Scientist: Which surface does this 72-residue minibinder cover? Its target is a phosphoribulokinase/uridine kinase domain-containing protein from Bacillales.

The target sequence is MIKRPRVLSVSGVSGGGKTTTIKHLIHRLDHAQALYFDDYEFENCPDICDWVEEGADYNAWVLSPLITDIQLLLKDQSLDYIVLDYPFAYLNDAVRNFIDLAFYIDTPLDIAMARRILRNEQKHAMHELQSDLKNYLARGRAAYLEMVKTVKTNSDVIIQGDLPTDLIVDRMIEELQKSAV

The starting binder is MSDRTKALKLLAIRKIKRGIREGNDTYNELYEYFGLEPPPEEVSDFDFSQFDGMSEEQLAELYRYLEDLDDQ

Colleague: It covers a strand, target Q33 to Y36, and the helices and loops around it. The binder's first helix runs past target D39, E41 and D69, while its fourth helix and tail lie near target K23. All structures and outcomes here are computed, with no experimental measurement behind them.

Scientist: Would the binder substitutions E67R and Q72H compromise its hold?

Colleague: Yes, severely, by prediction. In the fourth helix, E67 hydrogen-bonds to target Y36 and, through its backbone, to target K23. Arginine loses both bonds and takes up target Q33, which binder Y63 releases. At the tail, H72 gives up glutamine's contact with target T19. Either change could be responsible.

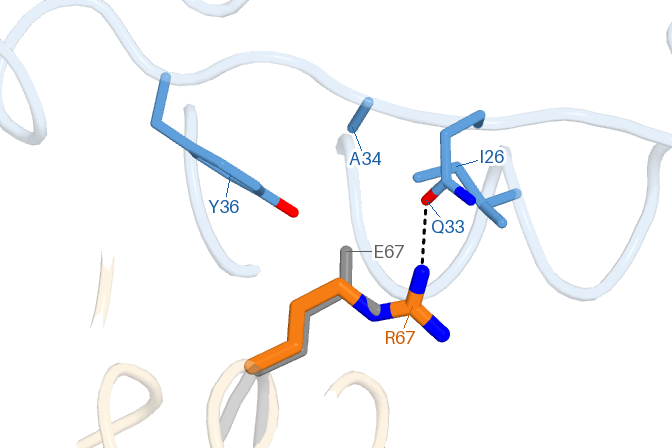
E67R near target I26, Q33, A34 and Y36, with the old side chain gray, the new one orange and target residues blue. Only one of the repeated predictions is pictured each time, with dashes for its possible hydrogen bonds; the description keeps to bonds found in a majority of the models.

Scientist: Would you keep or drop a mutant with R21V and D68A?

Colleague: Drop it; predicted binding suffers. Binder R21, in the first helix, forms a salt bridge with target E41, which a short, uncharged valine only grazes. Binder position 68 also loses its backbone hydrogen bond to target K23.

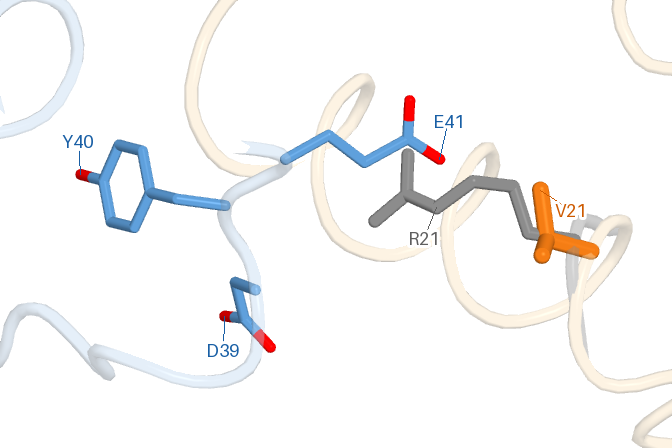
R21V beside target D39, Y40 and E41.

Scientist: Is the K15R and D70A mutant a poorer binder than the best design so far?

Colleague: Yes, far poorer in the model. In the first helix, arginine preserves lysine's contact with target Y36 and salt bridge to target D39, so those contacts don't explain it. In the tail, alanine removes a like charge near target D39 but loses the backbone bond to target K23, which may matter more. Binder Y63 again releases target Q33.

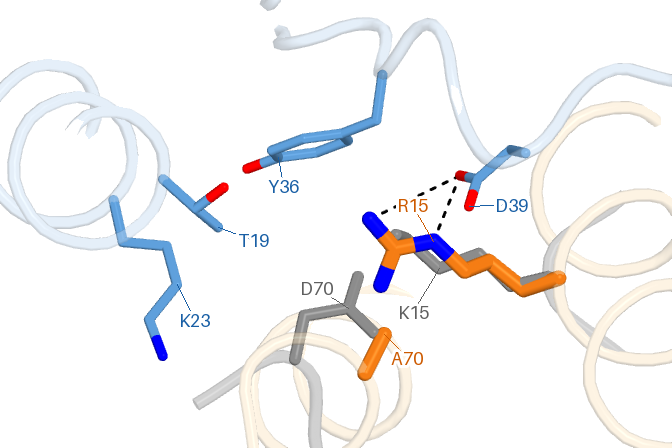
K15R and D70A with target T19, K23, Y36 and D39.

Scientist: Would R4Q with E67L loosen the binder's grip?

Colleague: Yes, it is expected to loosen greatly. Binder R4, early in the first helix, hydrogen-bonds to target Q33 and rests against target D76; glutamine loses the bond and hardly reaches D76. Binder L67 stays against target K23 and Y36 but cannot hydrogen-bond through its side chain. With binder Y63's bond to Q33 also gone, the lost polar contacts may add up.

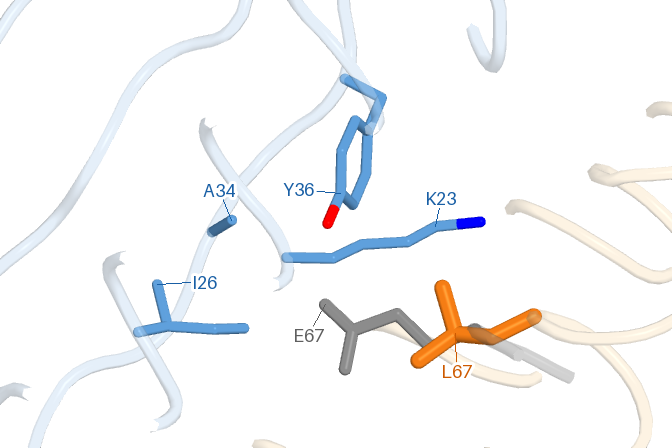
E67L near target K23, I26, A34 and Y36.

Scientist: Keep or drop R14K with R21E?

Colleague: Drop it; computed binding falls sharply. Midway along the first helix, K14 retains arginine's salt bridge to target D69 and adds a hydrogen bond to target Y40. But binder E21 faces target E41, probably turning attraction into repulsion. The binder shifts, and its K15 stops nestling against target Y36 and D39.

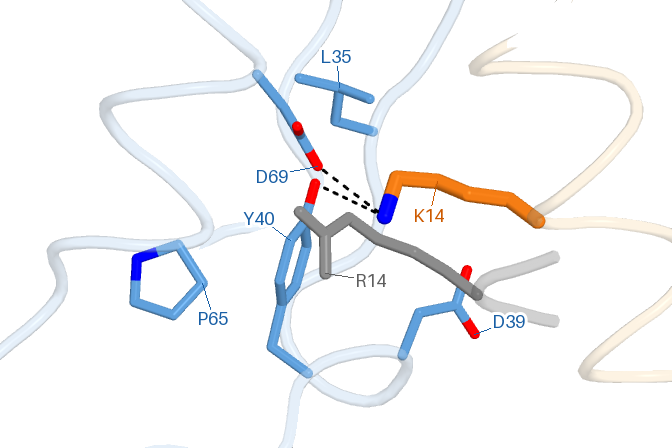
R14K among target L35, D39, Y40, P65 and D69.

Scientist: Does A7I with L11F make a poorer binder?

Colleague: Yes, it is predicted to be poorer. Both first-helix positions gain contact: I7 settles against target L72 and L73, which alanine only skims, and F11 adds target D69 and L73 to leucine's Q33 and L35. The contacts don't explain the decline.

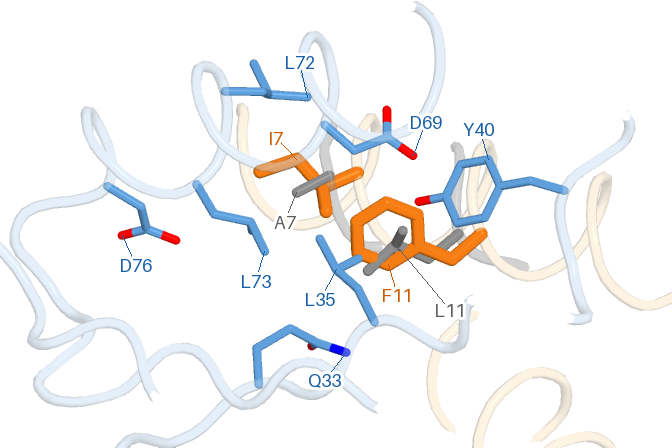
L11F and A7I with target Q33, L35, D69, L72 and L73.

Scientist: Would A7T and Y63R compromise the hold?

Colleague: Yes, the model suggests so. Binder T7 gains contact with target L73. In the fourth helix, however, arginine loses tyrosine's hydrogen bonds to target Q33 and the backbone of target A34, and binder E67 leaves target Y36. Weaker contact along that strand is a plausible cause.

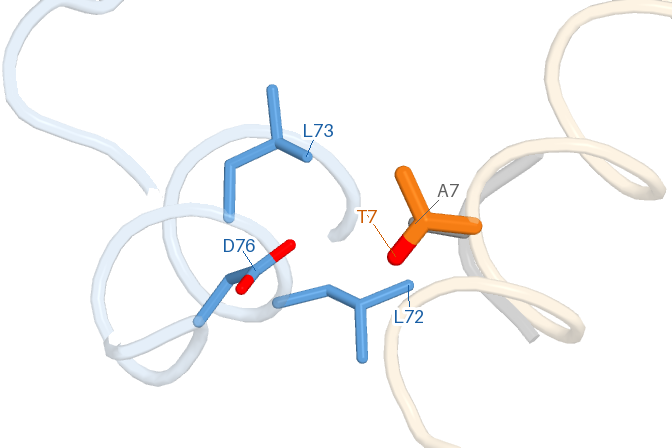
A7T beside target L72, L73 and D76.

Scientist: Would you keep R18F with R21N?

Colleague: I would drop it; predicted binding suffers badly, and no reliable placement emerges. Binder R18 normally hydrogen-bonds to the backbone of target D38 and pairs with target D39, while binder R21 pairs with target E41. Removing both positive charges probably leaves this acidic stretch poorly matched.

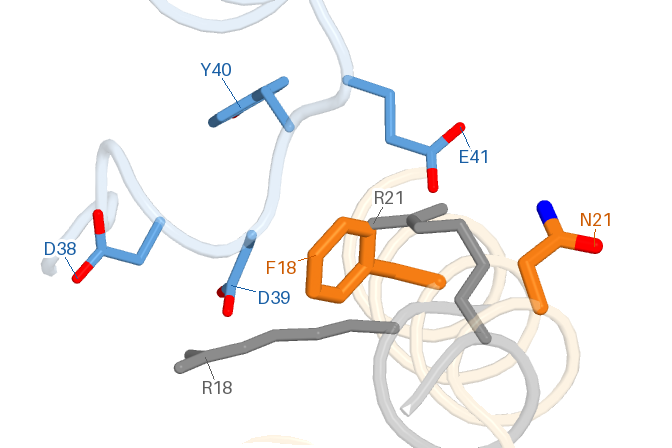
R18F and R21N with target D38, D39, Y40 and E41.

Scientist: Is the L10M and D68I mutant poorer than the best design so far?

Colleague: No, it is predicted to bind better. In the first helix, L10 only brushes target D69 and L72, whereas methionine lies against both and reaches target L35 and L73. Its long, flexible side chain seems suited to this leucine-rich patch, and binder D3 and K6 gain contact with target K75 and L72, respectively. Binder I68 loses the backbone bond to target K23, though its share in the result is unresolved. Both substitutions carry forward.

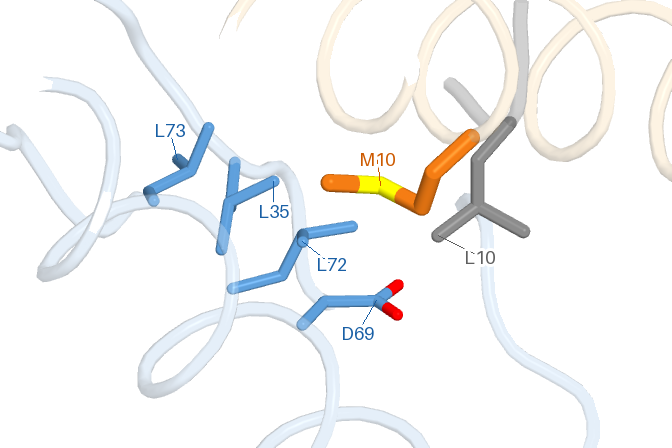
L10M among target L35, D69, L72 and L73.

Scientist: Would M1E and K15I weaken the hold?

Colleague: Yes, substantially in the model. Binder position 1 makes no lasting contact either way. Isoleucine at 15 loses target Y36 and the salt bridge to target D39, and binder R18 loses its close fit against target D38 and D39. K15 may help seat that part of the helix.

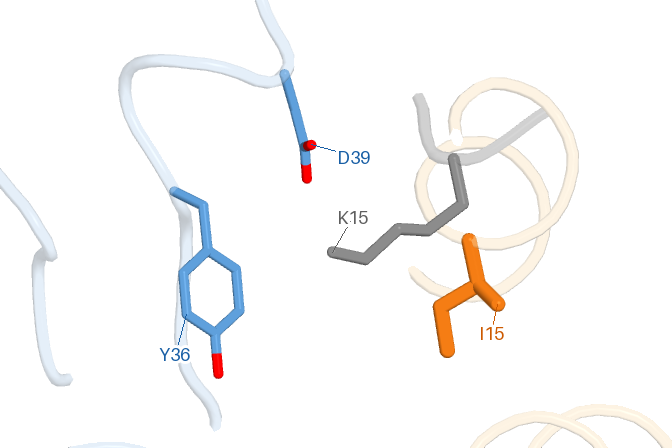
K15I beside target Y36 and D39.

Scientist: Keep or drop M10Y with R14F?

Colleague: Drop it; binding is expected to be far worse, and the model cannot place it with confidence. Phenylalanine cannot replace binder R14's salt bridge to target D69, and a rigid tyrosine may fit poorly where methionine meets the target's leucines.

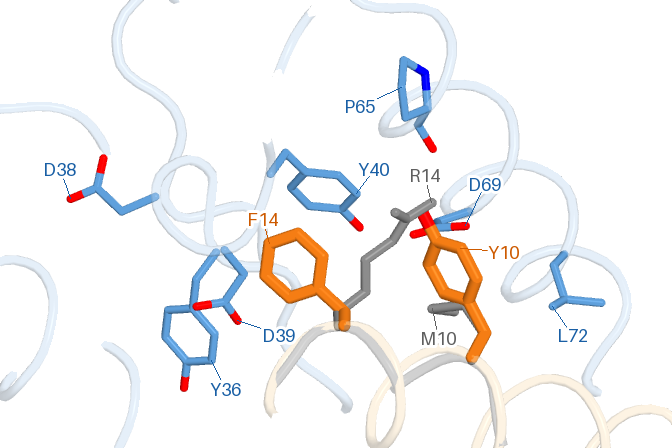
R14F and M10Y, overlaid on the earlier design's pose, near target D39, Y40, D69 and L72.

Scientist: Is A7I with K15Q a poorer binder?

Colleague: Yes, much poorer by prediction. Binder I7 makes fuller contact than alanine with target L72, L73 and D76, but neutral Q15 leaves target Y36 and D39. The binder shifts, and its R14 loses target Y40 and D69. The missing charge is a likely cause, although both mutants containing I7 fare worse.

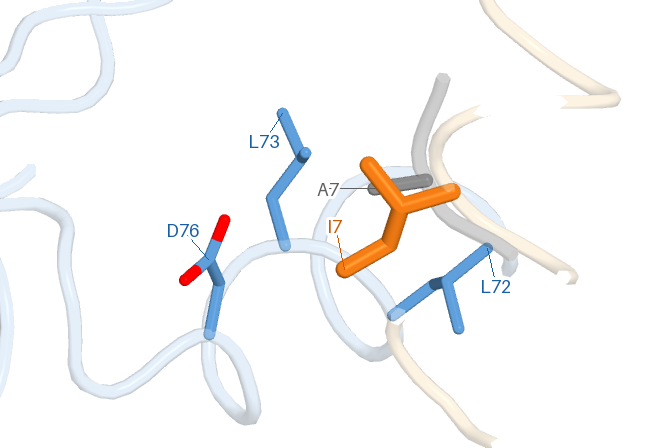
A7I beside target L72, L73 and D76.

Scientist: Would D3Y and E67F compromise the hold?

Colleague: Unlikely; the computed hold tightens. Near the start of the first helix, Y3 rests against target K75, as aspartate does. Binder F67 gives up the hydrogen bond to target Y36, keeps the backbone bond to target K23, and lies against K23 and target I26. The ring may reach nonpolar surface that arginine and leucine miss at this position, but I can't separate its effect from Y3's. Both carry forward.

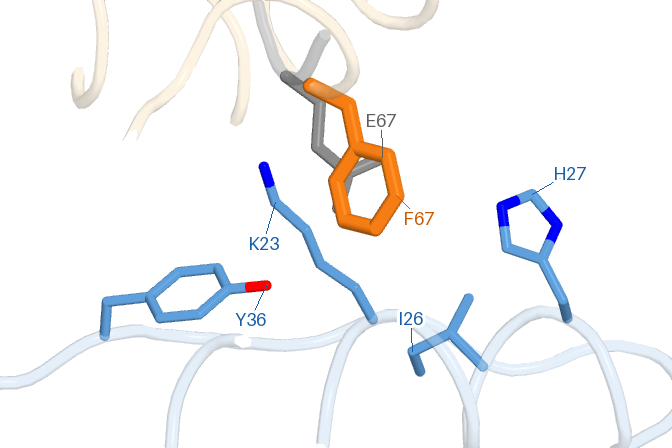
E67F among target K23, I26, H27 and Y36.

Scientist: Would you keep L11I with D71Y?

Colleague: Drop it; modelled binding suffers heavily. Binder I11 adds target L35 to leucine's contact with target Q33. In the tail, where aspartate only grazes target K23, Y71 leans on it and hydrogen-bonds to target H24. But binder M10 loses target L35 and L73, and binder F67 loses its backbone bond to K23. The gains seem to cost more useful contacts.

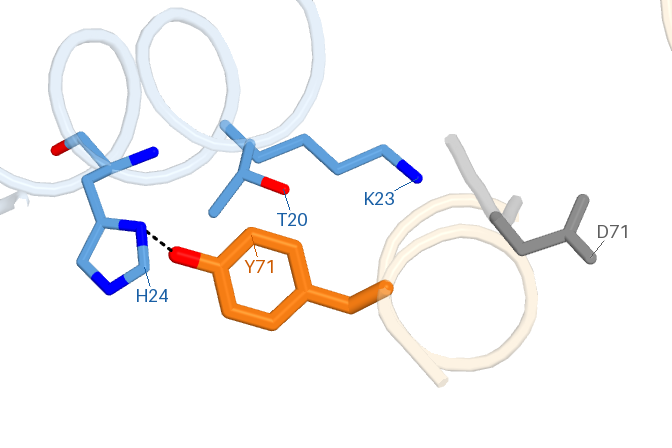
D71Y near target T20, K23 and H24, with the old binder overlaid on the new pose.

Scientist: Is M10L with Y63R poorer than the best design so far?

Colleague: Yes, far poorer in the prediction. Restoring leucine at binder position 10 keeps target D69, L72 and L73 but loses target L35. Binder R63 hydrogen-bonds to target Q33, which tyrosine now hardly touches. This fits a preference for methionine over leucine, though Y63R also appears in an earlier weakened mutant.

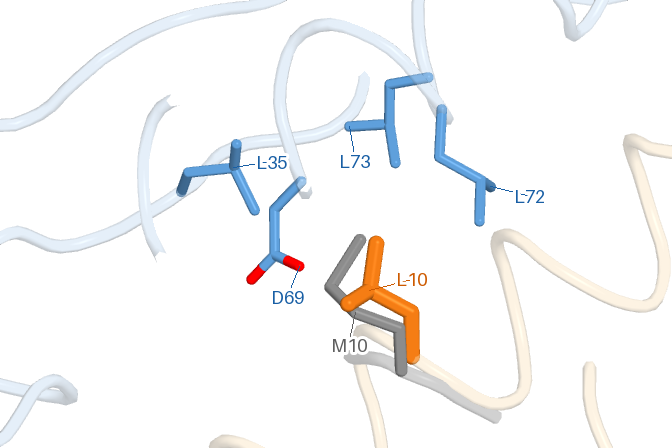
M10L among target L35, D69, L72 and L73.

Scientist: Would M10Y and R14Y loosen the grip?

Colleague: Yes, a large loss is predicted, with no dependable binding arrangement. Tyrosine at binder position 14 offers a hydroxyl but no positive charge for target D69. Since M10Y again accompanies the loss of R14, their effects remain entangled.

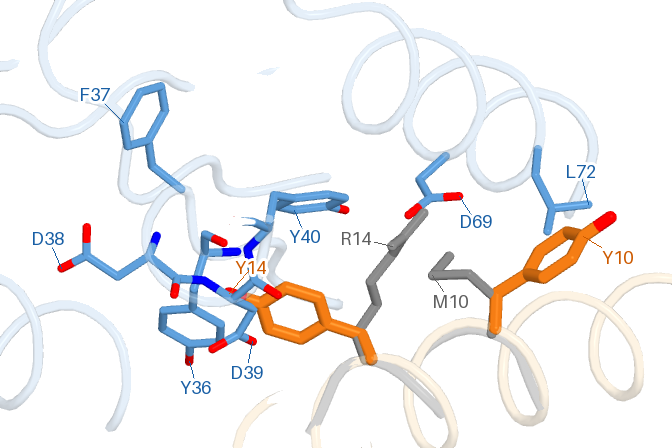
R14Y and M10Y, overlaid on the earlier design's pose, near target D39, Y40, D69 and L72.

Scientist: Keep or drop I68V with D70I?

Colleague: Drop it; expected binding declines steeply. Binder position 68 has little target contact either way. Binder I70 loses aspartate's backbone bond to target K23, and binder F67 comes away from K23 too. As with D70A, this suggests that aspartate helps position the tail, even though the bond uses its backbone.

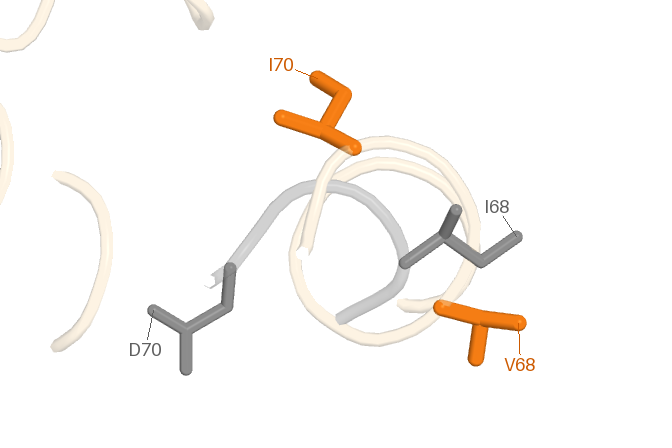
D70I and I68V, with the old binder overlaid on the new pose and no target residue close enough to draw.

Scientist: Does M10R with L11V make a poorer binder?

Colleague: No, it is predicted to be about equivalent. Binder R10 trades the leucine patch for a salt bridge to target D69 and a hydrogen bond to the backbone of target P65. The binder shifts, and its V11 meets target D39 instead of Q33. Polar contacts may compensate for the lost nonpolar ones. Neither substitution carries forward.

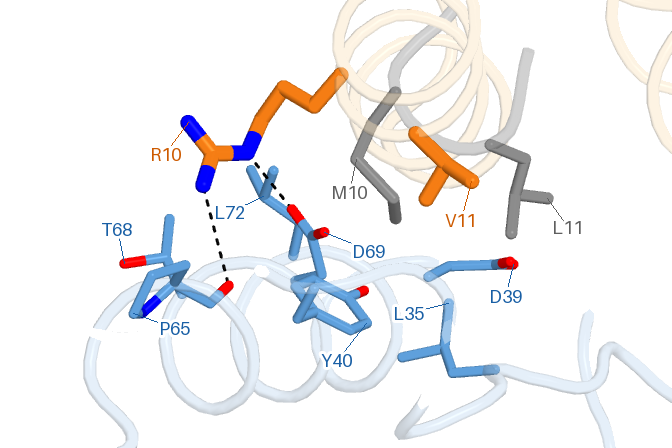
M10R and L11V with target L35, D39, P65, D69 and L72.

Scientist: Which design is best overall?

Colleague: The one carrying D3Y, L10M, E67F and D68I, predicted to bind far better than the start, with a confidently modelled interface.

Its sequence is MSYRTKALKMLAIRKIKRGIREGNDTYNELYEYFGLEPPPEEVSDFDFSQFDGMSEEQLAELYRYLFILDDQ

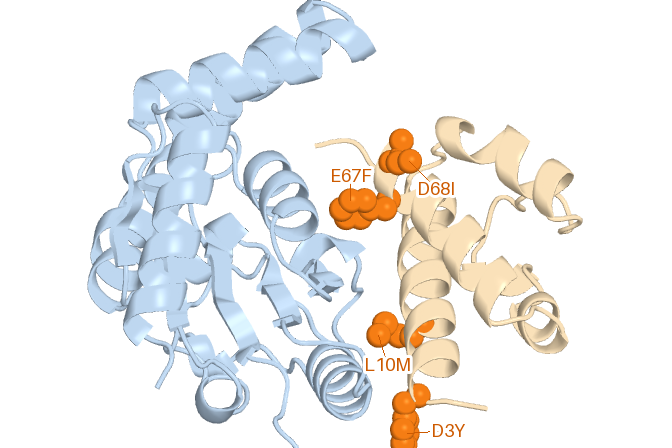
The whole final complex, with the target pale blue, the binder pale orange and side chains that differ from the start as orange spheres.

Scientist: What does this target want from a binder?

Colleague: The predictions favor positive side chains along the first helix: binder R14 for target D69, K15 and R18 for target D39, and R21 for target E41. Beside them, they favor flexible methionine at binder position 10 against target L35, L72 and L73, although arginine with V11 offers a comparable alternative. Binder Y3, R4, K6 and L11 complete that face, meeting target K75, D76, L72 and Q33, respectively. At the other end, they favor an aromatic ring at binder position 67 against target K23 and I26, with binder D70's backbone bonded to K23.

They disfavor neutralizing or reversing the charges facing the target's acidic residues, pairing aromatic rings at binder positions 10 and 14, replacing binder D70 with a nonpolar residue, and placing arginine at binder position 63. Enlarging binder positions 7 and 11 adds contact without a predicted benefit. Because every substitution comes with a partner, each single-position preference remains an inference.